Client: The surface this nanobody covers on its target, a PqqD family protein from a Methanophagales archaeon, is mostly helical, with a short loop joining in. The target chain may be one domain of the full protein. Both chains are numbered sequentially.
Target sequence: MAEVINKKGELAKNQDGTVVLVNEKEQAFQADEPIIAIWQMCDGTRTKEDISTIVIEQTSMTTEDAEKLVSDIIGKLKEVELVT
Starting nanobody: QVQLQESGGGLVQAGGSLRLSCAASGSTGGILSTGWYRQAPGKEREFVAAILFNGFTLYADSVKGRFTISRDNAKNTVYLQMNSLKPEDTAVYYCAVDKYSGGFERYWGQGTQVTVSS

Computed backbone of the complex, before any changes:
Amino acid sequence: MAEVINKKGELAKNQDGTVVLVNEKEQAFQADEPIIAIWQMCDGTRTKEDISTIVIEQTSMTTEDAEKLVSDIIGKLKEVELVT
Amino acid sequence: QVQLQESGGGLVQAGGSLRLSCAASGSTGGILSTGWYRQAPGKEREFVAAILFNGFTLYADSVKGRFTISRDNAKNTVYLQMNSLKPEDTAVYYCAVDKYSGGFERYWGQGTQVTVSS
């Protein structure tokens, strides 16, 4: 049974307008649009597989591309404590 | 490959409105976001607004509350509704698409001129 993913932190902007995600330790990480989108989807009710399915449905990318994109982004978000 | 066709630019008086359109064609699978950027003479290109594949929108502070980005999936078209225009909004506006297909790719439109007179 796969675990659901719960986002942490908040969306903010630097002085130059760059969008960042700020974890609970107040560390800021520059985030591109796909990272922001995936992070927003981590609402405590979805597994990695659920998120990949939504990405496929909403973008029409291949399953292989969606699984790699989502896995890489979730992995990065876990490393910087932006998801649990 | 993705082709982007921008339209809707022009000359308008301050306080007026314009709607820009960005129509995408070609291999449009894998589009993660569509956005608008602008470049005024002598300045660097700057972010204006973006709409993400999940519907989330982002706006530069300078346009928030005045500009609205939206998407019509049936037409593969993204719109930028620009209200309460100011002379400072004068720029060439560029549409950009970010796509994932074995890797990240970015595509740009040709740009459309928006001129706001006082």
What does the binder meet there?

Consultant: One helical stretch offers Glu33, Pro34, Ala37, Ile38, Gln40 and Met41. Another offers Val55, Gln58 and Thr59, running into a loop with Ser60 and Met61, and a third offers Asp65, Lys68 and Leu69. It is a greasy surface with acidic spots at Glu33 and Asp65. In the starting design, the binder's Phe53 lies over Ala37, Met41, Val55, Gln58 and Thr59, while its Tyr100 covers Met61, Asp65 and Leu69. Both the structures and the effects we discuss are computed by a prediction model; no experiment has confirmed them.

Client: The first variant is L58I/S101N/G102P. Leu58 is in CDR2, the other two in CDR3. What happens?

Consultant: The modelled interaction gets much weaker, so the starting design remains the running best. Before the change, Leu58 lightly touches target Leu11, Val19, Glu33 and Ile36, Ser101 grazes Asp65, and the backbone of Gly102 hydrogen-bonds to Asp65. The variant has no reliable predicted placement, so its new contacts can't be read. Proline's reduced capacity for backbone hydrogen bonding may contribute, but the three mutations aren't separated.

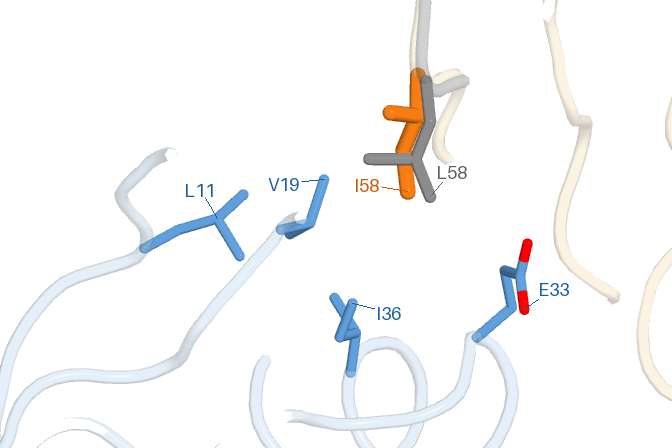
Close-up of L58I, with the old side chain in gray, the new one in orange and target Leu11, Val19, Glu33 and Ile36 in blue. Only one of the repeated predictions is pictured each time, with dashes for its possible hydrogen bonds; the text goes by what most predictions agree on, which may be fewer bonds.

Client: Next is A50K/F104M, again on the starting design. Ala50 is in CDR2 and Phe104 in CDR3.

Consultant: The modelled interaction is essentially unchanged, and the running best stays put. Ala50 only grazes target Glu33, whereas Lys50 forms a salt bridge with it. Phe104 rests on Pro34 and Leu69, and Met104 keeps no steady contact. The new charge pairing may offset the lost aromatic packing, though neither mutation is tested alone.

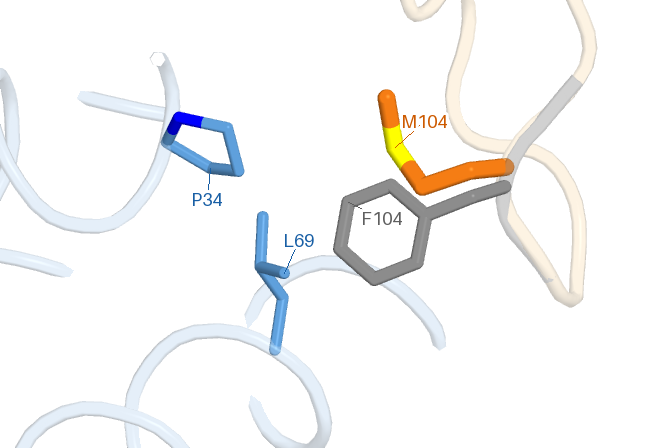
Close-up of F104M, with target Pro34 and Leu69 drawn.

Client: What about G30N by itself, in CDR1?

Consultant: It makes the modelled interaction much weaker, and the starting design is kept. Gly30 pairs backbone to backbone with target Thr59 through a hydrogen bond. With Asn30, the model finds no dependable arrangement. Since this is the only mutation, the loss belongs to it; a likely reason is that glycine has no side chain to crowd that close backbone contact.

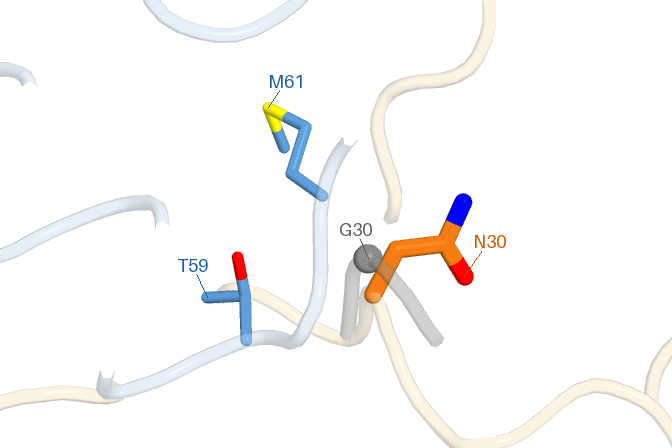
Close-up of G30N, with target Thr59 and Met61 drawn.

Client: Then F53K/L58R, which puts two positive charges into CDR2.

Consultant: The modelled interaction becomes much weaker, and nothing is carried forward. Phe53 has the broad greasy contact described earlier, and Leu58 has its light touches around Glu33. No trustworthy pose replaces them. A charged lysine is probably a poor substitute for an aromatic ring over Ala37, Met41 and Val55, but L58R may share the blame.

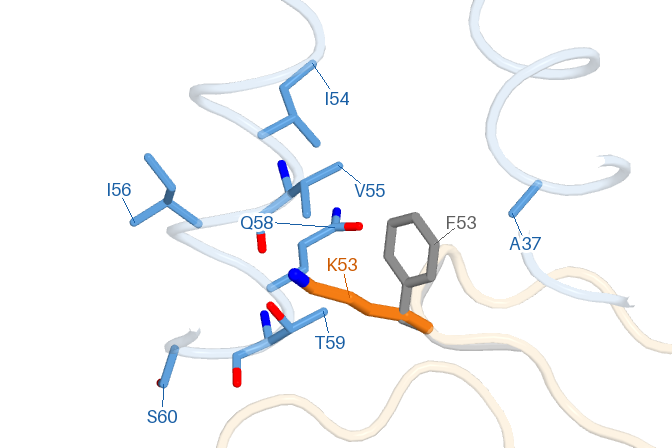
Close-up of F53K, the variant laid onto the earlier design's pose, with target Ala37, Ile54, Val55, Ile56, Gln58, Thr59 and Ser60 drawn.

Client: How does G29T/N54W/Y100V fare? That is one mutation in each CDR.

Consultant: Much weaker again in the model, so the running best is still the starting design. Gly29 brushes target Thr59 and Ser60, Asn54 sits against Ala37, and Tyr100 covers Met61, Asp65 and Leu69. The variant's own placement is too uncertain to interpret. Valine is smaller than tyrosine and has no ring, so lost coverage at position 100 is plausible, but the mutations can't be told apart.

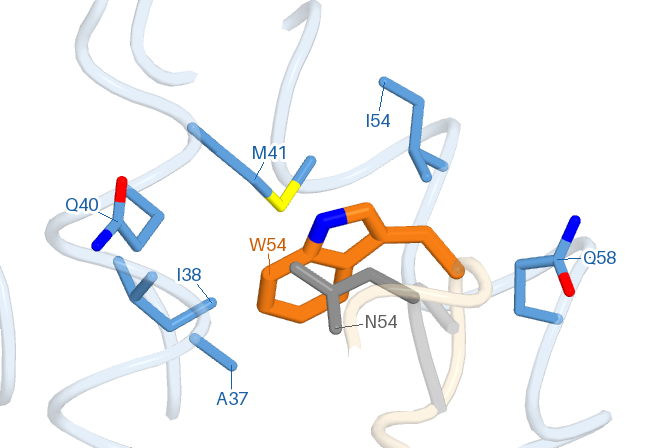
Close-up of N54W, with target Ala37, Ile38, Gln40, Met41, Ile54 and Gln58 drawn.

Client: And G29S/L52V/G103A, also one per CDR?

Consultant: Here the modelled interaction gets stronger, and this variant becomes the running best. Ser29 now packs on target Ser60, where Gly29 only brushed it. Leu52 covers Glu33, Ile36 and Ala37; Val52 keeps Glu33 and Ala37. Position 103 has no steady target contact before or after. Nearby, Ala50 and Leu58 settle against Glu33, while Ser33 loses its packing there, Asn54 its packing on Ala37 and Phe56 its contact with Leu11. The shorter valine may let its neighbors approach Glu33, but the gain belongs to the set.

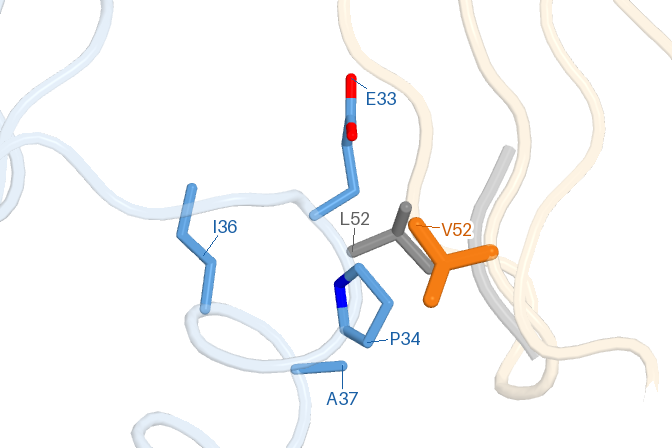
Close-up of L52V, with target Glu33, Pro34, Ile36 and Ala37 drawn.

Client: On that new background, what does Y59D do at the end of CDR2?

Consultant: Almost nothing: the modelled interaction holds level, and the mutation is not carried forward. Tyr59 barely reaches target Lys13, while Asp59 makes a hydrogen bond to it through its backbone. As that bond doesn't come from the side chain, the swap from aromatic to acidic may simply matter little here.

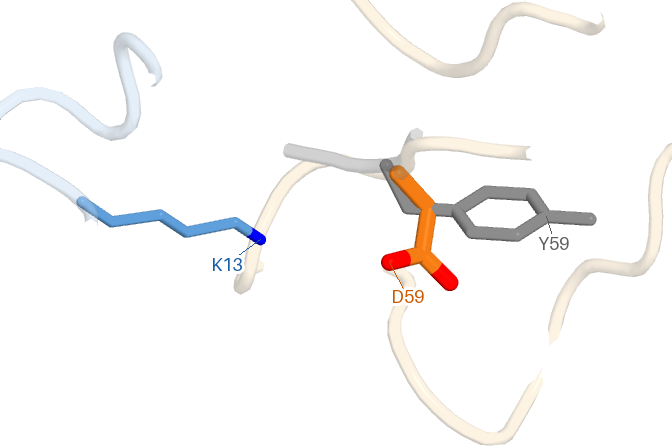
Close-up of Y59D, with target Lys13 drawn.

Client: Now N54D/F56M/Y59W, all in CDR2.

Consultant: The modelled interaction stays about where it was, as does the running best. Asn54 lightly touches target Ala37 and Gln58, whereas Asp54 packs on Met41. Phe56 sits on Ile36 and Gln40; Met56 sits on Ile36 and Ala37. Trp59 gains a backbone hydrogen bond to Lys13. Contacts shift without a net benefit, perhaps because methionine, also greasy, can stand in for Phe56.

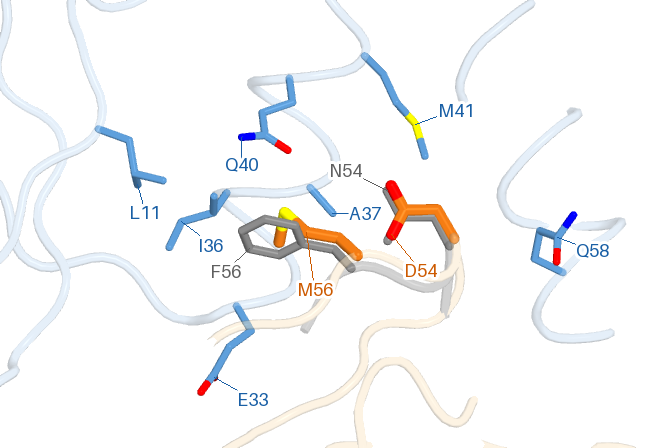
Close-up of F56M and N54D, with target Leu11, Glu33, Ile36, Ala37, Gln40, Met41 and Gln58 drawn.

Client: The next one is A50S/N54K/Y100L, two in CDR2 and one in CDR3.

Consultant: It leaves the modelled interaction much weaker, and the running best is retained. At stake are Ala50's packing on target Glu33, Asn54's light touch on Ala37 and Gln58, and Tyr100's cover over Met61, Asp65 and Leu69. The model can't place the variant with confidence. Leucine is greasy but lacks tyrosine's ring and polar hydroxyl, which may matter beside Asp65; the other two mutations remain possible causes.

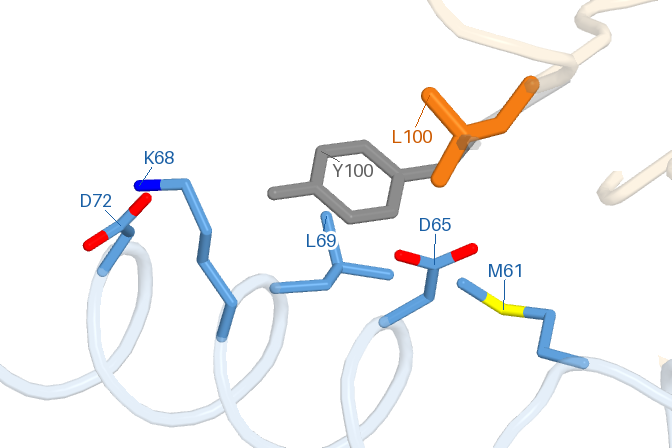
Close-up of Y100L, with target Met61, Asp65, Lys68, Leu69 and Asp72 drawn.

Client: What of L32F/F53Q, in CDR1 and CDR2?

Consultant: A much weaker modelled interaction, so neither mutation is kept. Leu32 packs on target Pro34 and Leu69, and Phe53 on its wide patch from Ala37 to Thr59. Neither replacement has a readable pose. Glutamine is polar and has no ring, so it probably covers that greasy patch poorly, though L32F isn't cleared.

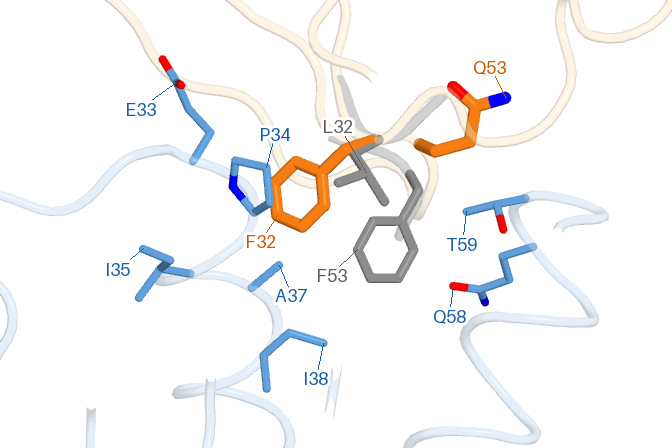
Close-up of F53Q and L32F, the variant laid onto the earlier design's pose, with target Glu33, Pro34, Ile35, Ala37, Ile38, Gln58 and Thr59 drawn.

Client: And I31T/Y100F/G102P, one in CDR1 and two in CDR3?

Consultant: The modelled interaction again gets much weaker, and the running best is unchanged. This time the contacts are readable. Thr31 brushes target Thr59 just as Ile31 did, and Phe100 keeps Met61, Asp65 and Leu69 while adding Lys68. Pro102, however, loses Gly102's backbone hydrogen bond to Asp65 and only grazes Asp65 and Lys68. That lost bond is the likeliest culprit, given proline's limited backbone hydrogen bonding, but the mutations come together.

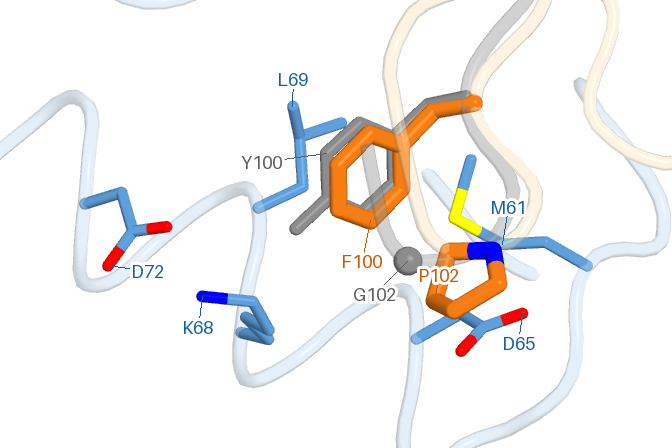
Close-up of Y100F and G102P, with target Met61, Asp65, Lys68, Leu69 and Asp72 drawn.

Client: Does S29D/Y59D change anything? It puts acids in CDR1 and CDR2.

Consultant: No clear change in the modelled interaction, and the running best stands. Asp29 packs on target Ser60 as Ser29 did, and Asp59 again hydrogen-bonds to Lys13 through its backbone. With contact at Ser60 preserved, the added charge at position 29 seems to be tolerated.

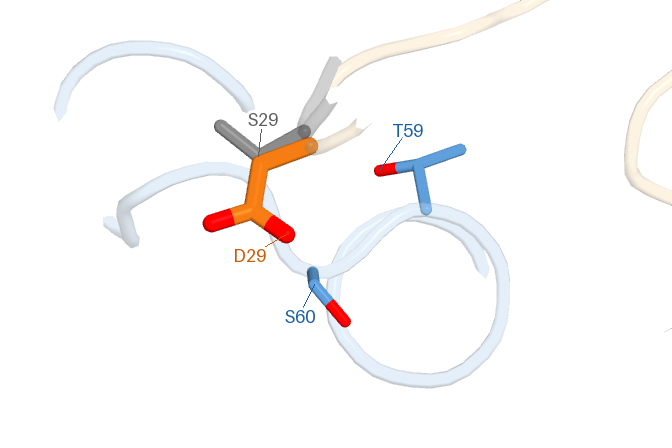
Close-up of S29D, with target Thr59 and Ser60 drawn.

Client: V52L alone would restore the original leucine in CDR2. What is the result?

Consultant: The modelled interaction gets weaker, so Val52 stays in the running best. Leu52 regains target Ile36 alongside Glu33 and Ala37. Ser33 also returns to Glu33, Asn54 to Ala37, and Phe53 adds Ile38. Yet Ala50 and Leu58 lose their packing on Glu33. More contacts don't mean a better result here; the bulkier leucine may keep those two neighbors off Glu33.

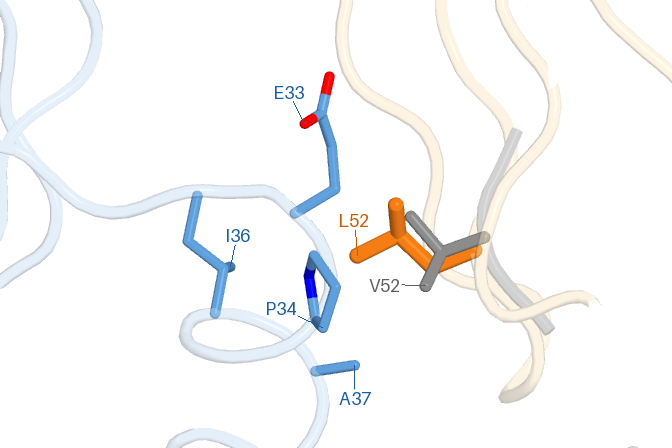
Close-up of V52L, with target Glu33, Pro34, Ile36 and Ala37 drawn.

Client: Next, F53Q/Y100L, which replaces an aromatic residue in each of CDR2 and CDR3.

Consultant: The modelled interaction becomes much weaker, and the running best keeps both aromatics. Phe53 spans target Ala37, Met41, Val55, Gln58 and Thr59; Tyr100 spans Met61, Asp65 and Leu69. The replacements have no firm predicted position. Losing two broad rings at once is a reasonable explanation, without showing which loss costs more.

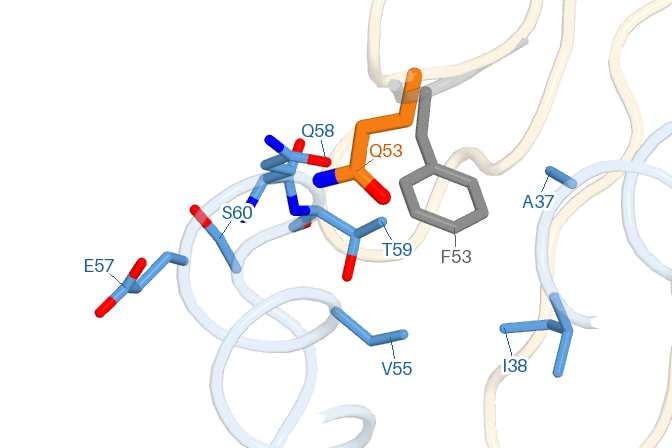
Close-up of F53Q, the variant laid onto the earlier design's pose, with target Ala37, Ile38, Val55, Glu57, Gln58, Thr59 and Ser60 drawn.

Client: What about Y59D/R106Y? Arg106 is in CDR3 and has no steady target contact.

Consultant: The modelled interaction gets stronger, and both mutations enter the running best. Asp59 barely touches target Lys13, much like Tyr59, and Tyr106 only grazes Asp32. The binder's Asp98 moves from near Glu33 to near Asp32, still an unfavorable pairing of like charges. Y59D alone made no real difference on this same background, so R106Y, or the combination, probably matters more. The contacts don't explain why.

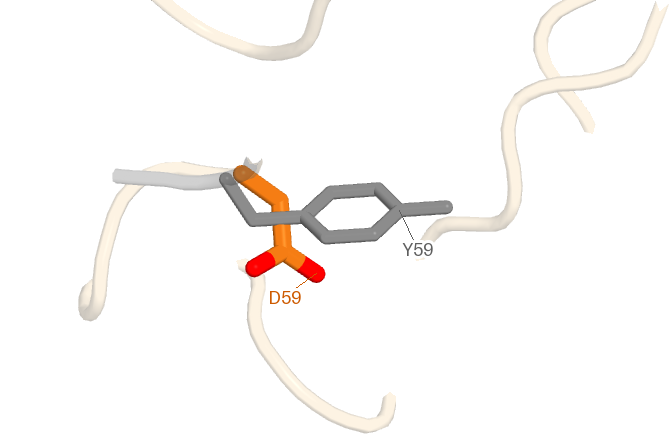
Close-up of Y59D, with no target residue close enough to be drawn.

Client: On that background, how does S33K do in CDR1?

Consultant: It makes the modelled interaction stronger and becomes the running best. Ser33 only grazes target Glu33 and Pro34, while Lys33 packs on Glu33 and forms a salt bridge with it. Phe53 also gains Pro34, whereas Ala50 loses Glu33 and Phe56 loses Ile36 and Gln40. The opposite charges offer a simple explanation, and this mutation stands alone.

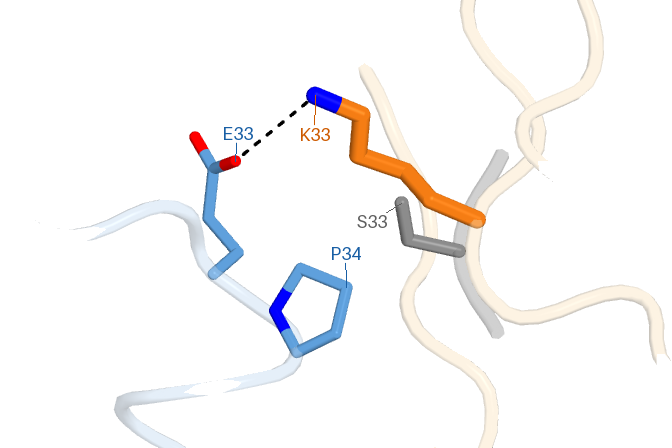
Close-up of S33K, with target Glu33 and Pro34 drawn.

Client: Then G30F/I31V, side by side in CDR1?

Consultant: The modelled interaction falls off sharply, and the running best is kept. Gly30 has its backbone pairing with target Thr59, and Ile31 lightly touches the same residue. No confident geometry emerges for the variant. Phenylalanine's bulk probably disturbs that close approach, in line with G30N, though I31V is present too.

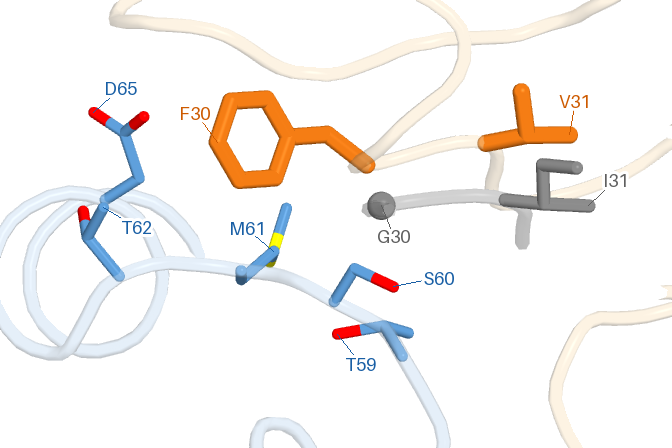
Close-up of G30F and I31V, with target Thr59, Ser60, Met61, Thr62 and Asp65 drawn.

Client: And F53M/N54L/Y100N?

Consultant: Much weaker in the model, so this variant is dropped as well. Phe53 now covers target Pro34 as well as its earlier patch, Asn54 grazes Ala37, Gln40 and Gln58, and Tyr100 holds Met61, Asp65 and Leu69. The variant's pose is unreliable. Methionine is greasy but not aromatic, and asparagine is small and polar, so both large contacts may suffer; the mutations aren't separated.

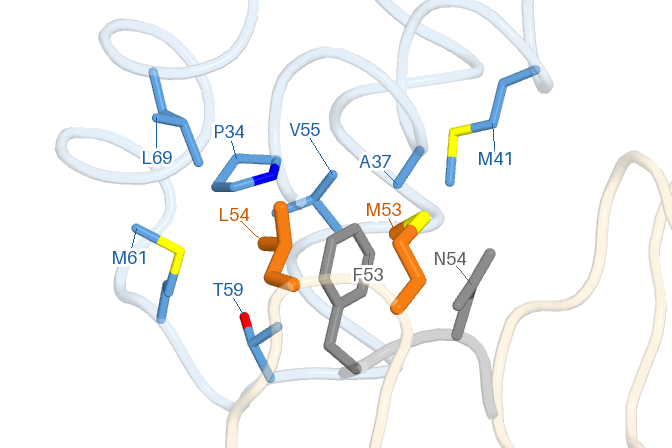
Close-up of F53M and N54L, with target Pro34, Ala37, Met41, Val55, Thr59, Met61 and Leu69 drawn.

Client: Which design is best overall, then?

Consultant: The S33K variant, which also carries G29S, L52V, Y59D, G103A and R106Y. Its modelled interaction is far stronger than the starting design's, with a confident predicted interface.
Final nanobody: QVQLQESGGGLVQAGGSLRLSCAASGSTSGILKTGWYRQAPGKEREFVAAIVFNGFTLDADSVKGRFTISRDNAKNTVYLQMNSLKPEDTAVYYCAVDKYSGAFEYYWGQGTQVTVSS

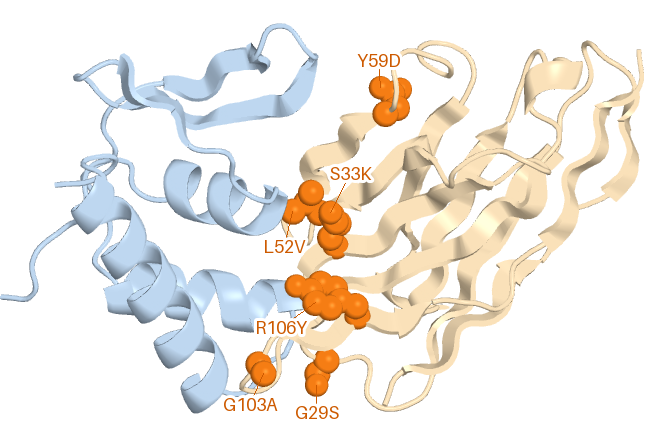
The whole final complex, with the target in pale blue, the binder in pale orange and the side chains that differ from the start shown as orange spheres.

Client: So what does this target want from a binder?

Consultant: The predictions favor broad aromatic cover on the greasy surface. Phe53 fills the patch formed by target Pro34, Ala37, Met41, Val55, Gln58 and Thr59; every variant with lysine, glutamine or methionine there is much weaker, though always with other mutations. Tyr100 does the same job over Met61, Asp65 and Leu69. Valine, leucine and asparagine all appear in much weaker variants, while phenylalanine keeps the contacts but is tested only beside G102P.

They also favor a positive charge facing Glu33, most clearly Lys33. Lys50 can form a salt bridge there too, but its variant shows no net gain. Val52 is preferred to leucine beside Glu33, even with fewer contacts of its own.

Glycine suits position 30, where its backbone meets Thr59, and a side chain there is best avoided. Gly102 is worth keeping for its backbone bond to Asp65; proline appears only in much weaker variants, always in company. Leu32 helps cover Pro34 and Leu69, with L32F unproven because it is tested only with F53Q.

Other places are more forgiving. Position 29 accepts serine or aspartate against Ser60, and position 59 accepts aspartate with little effect. Tyr106 is worth keeping, with the reason left open.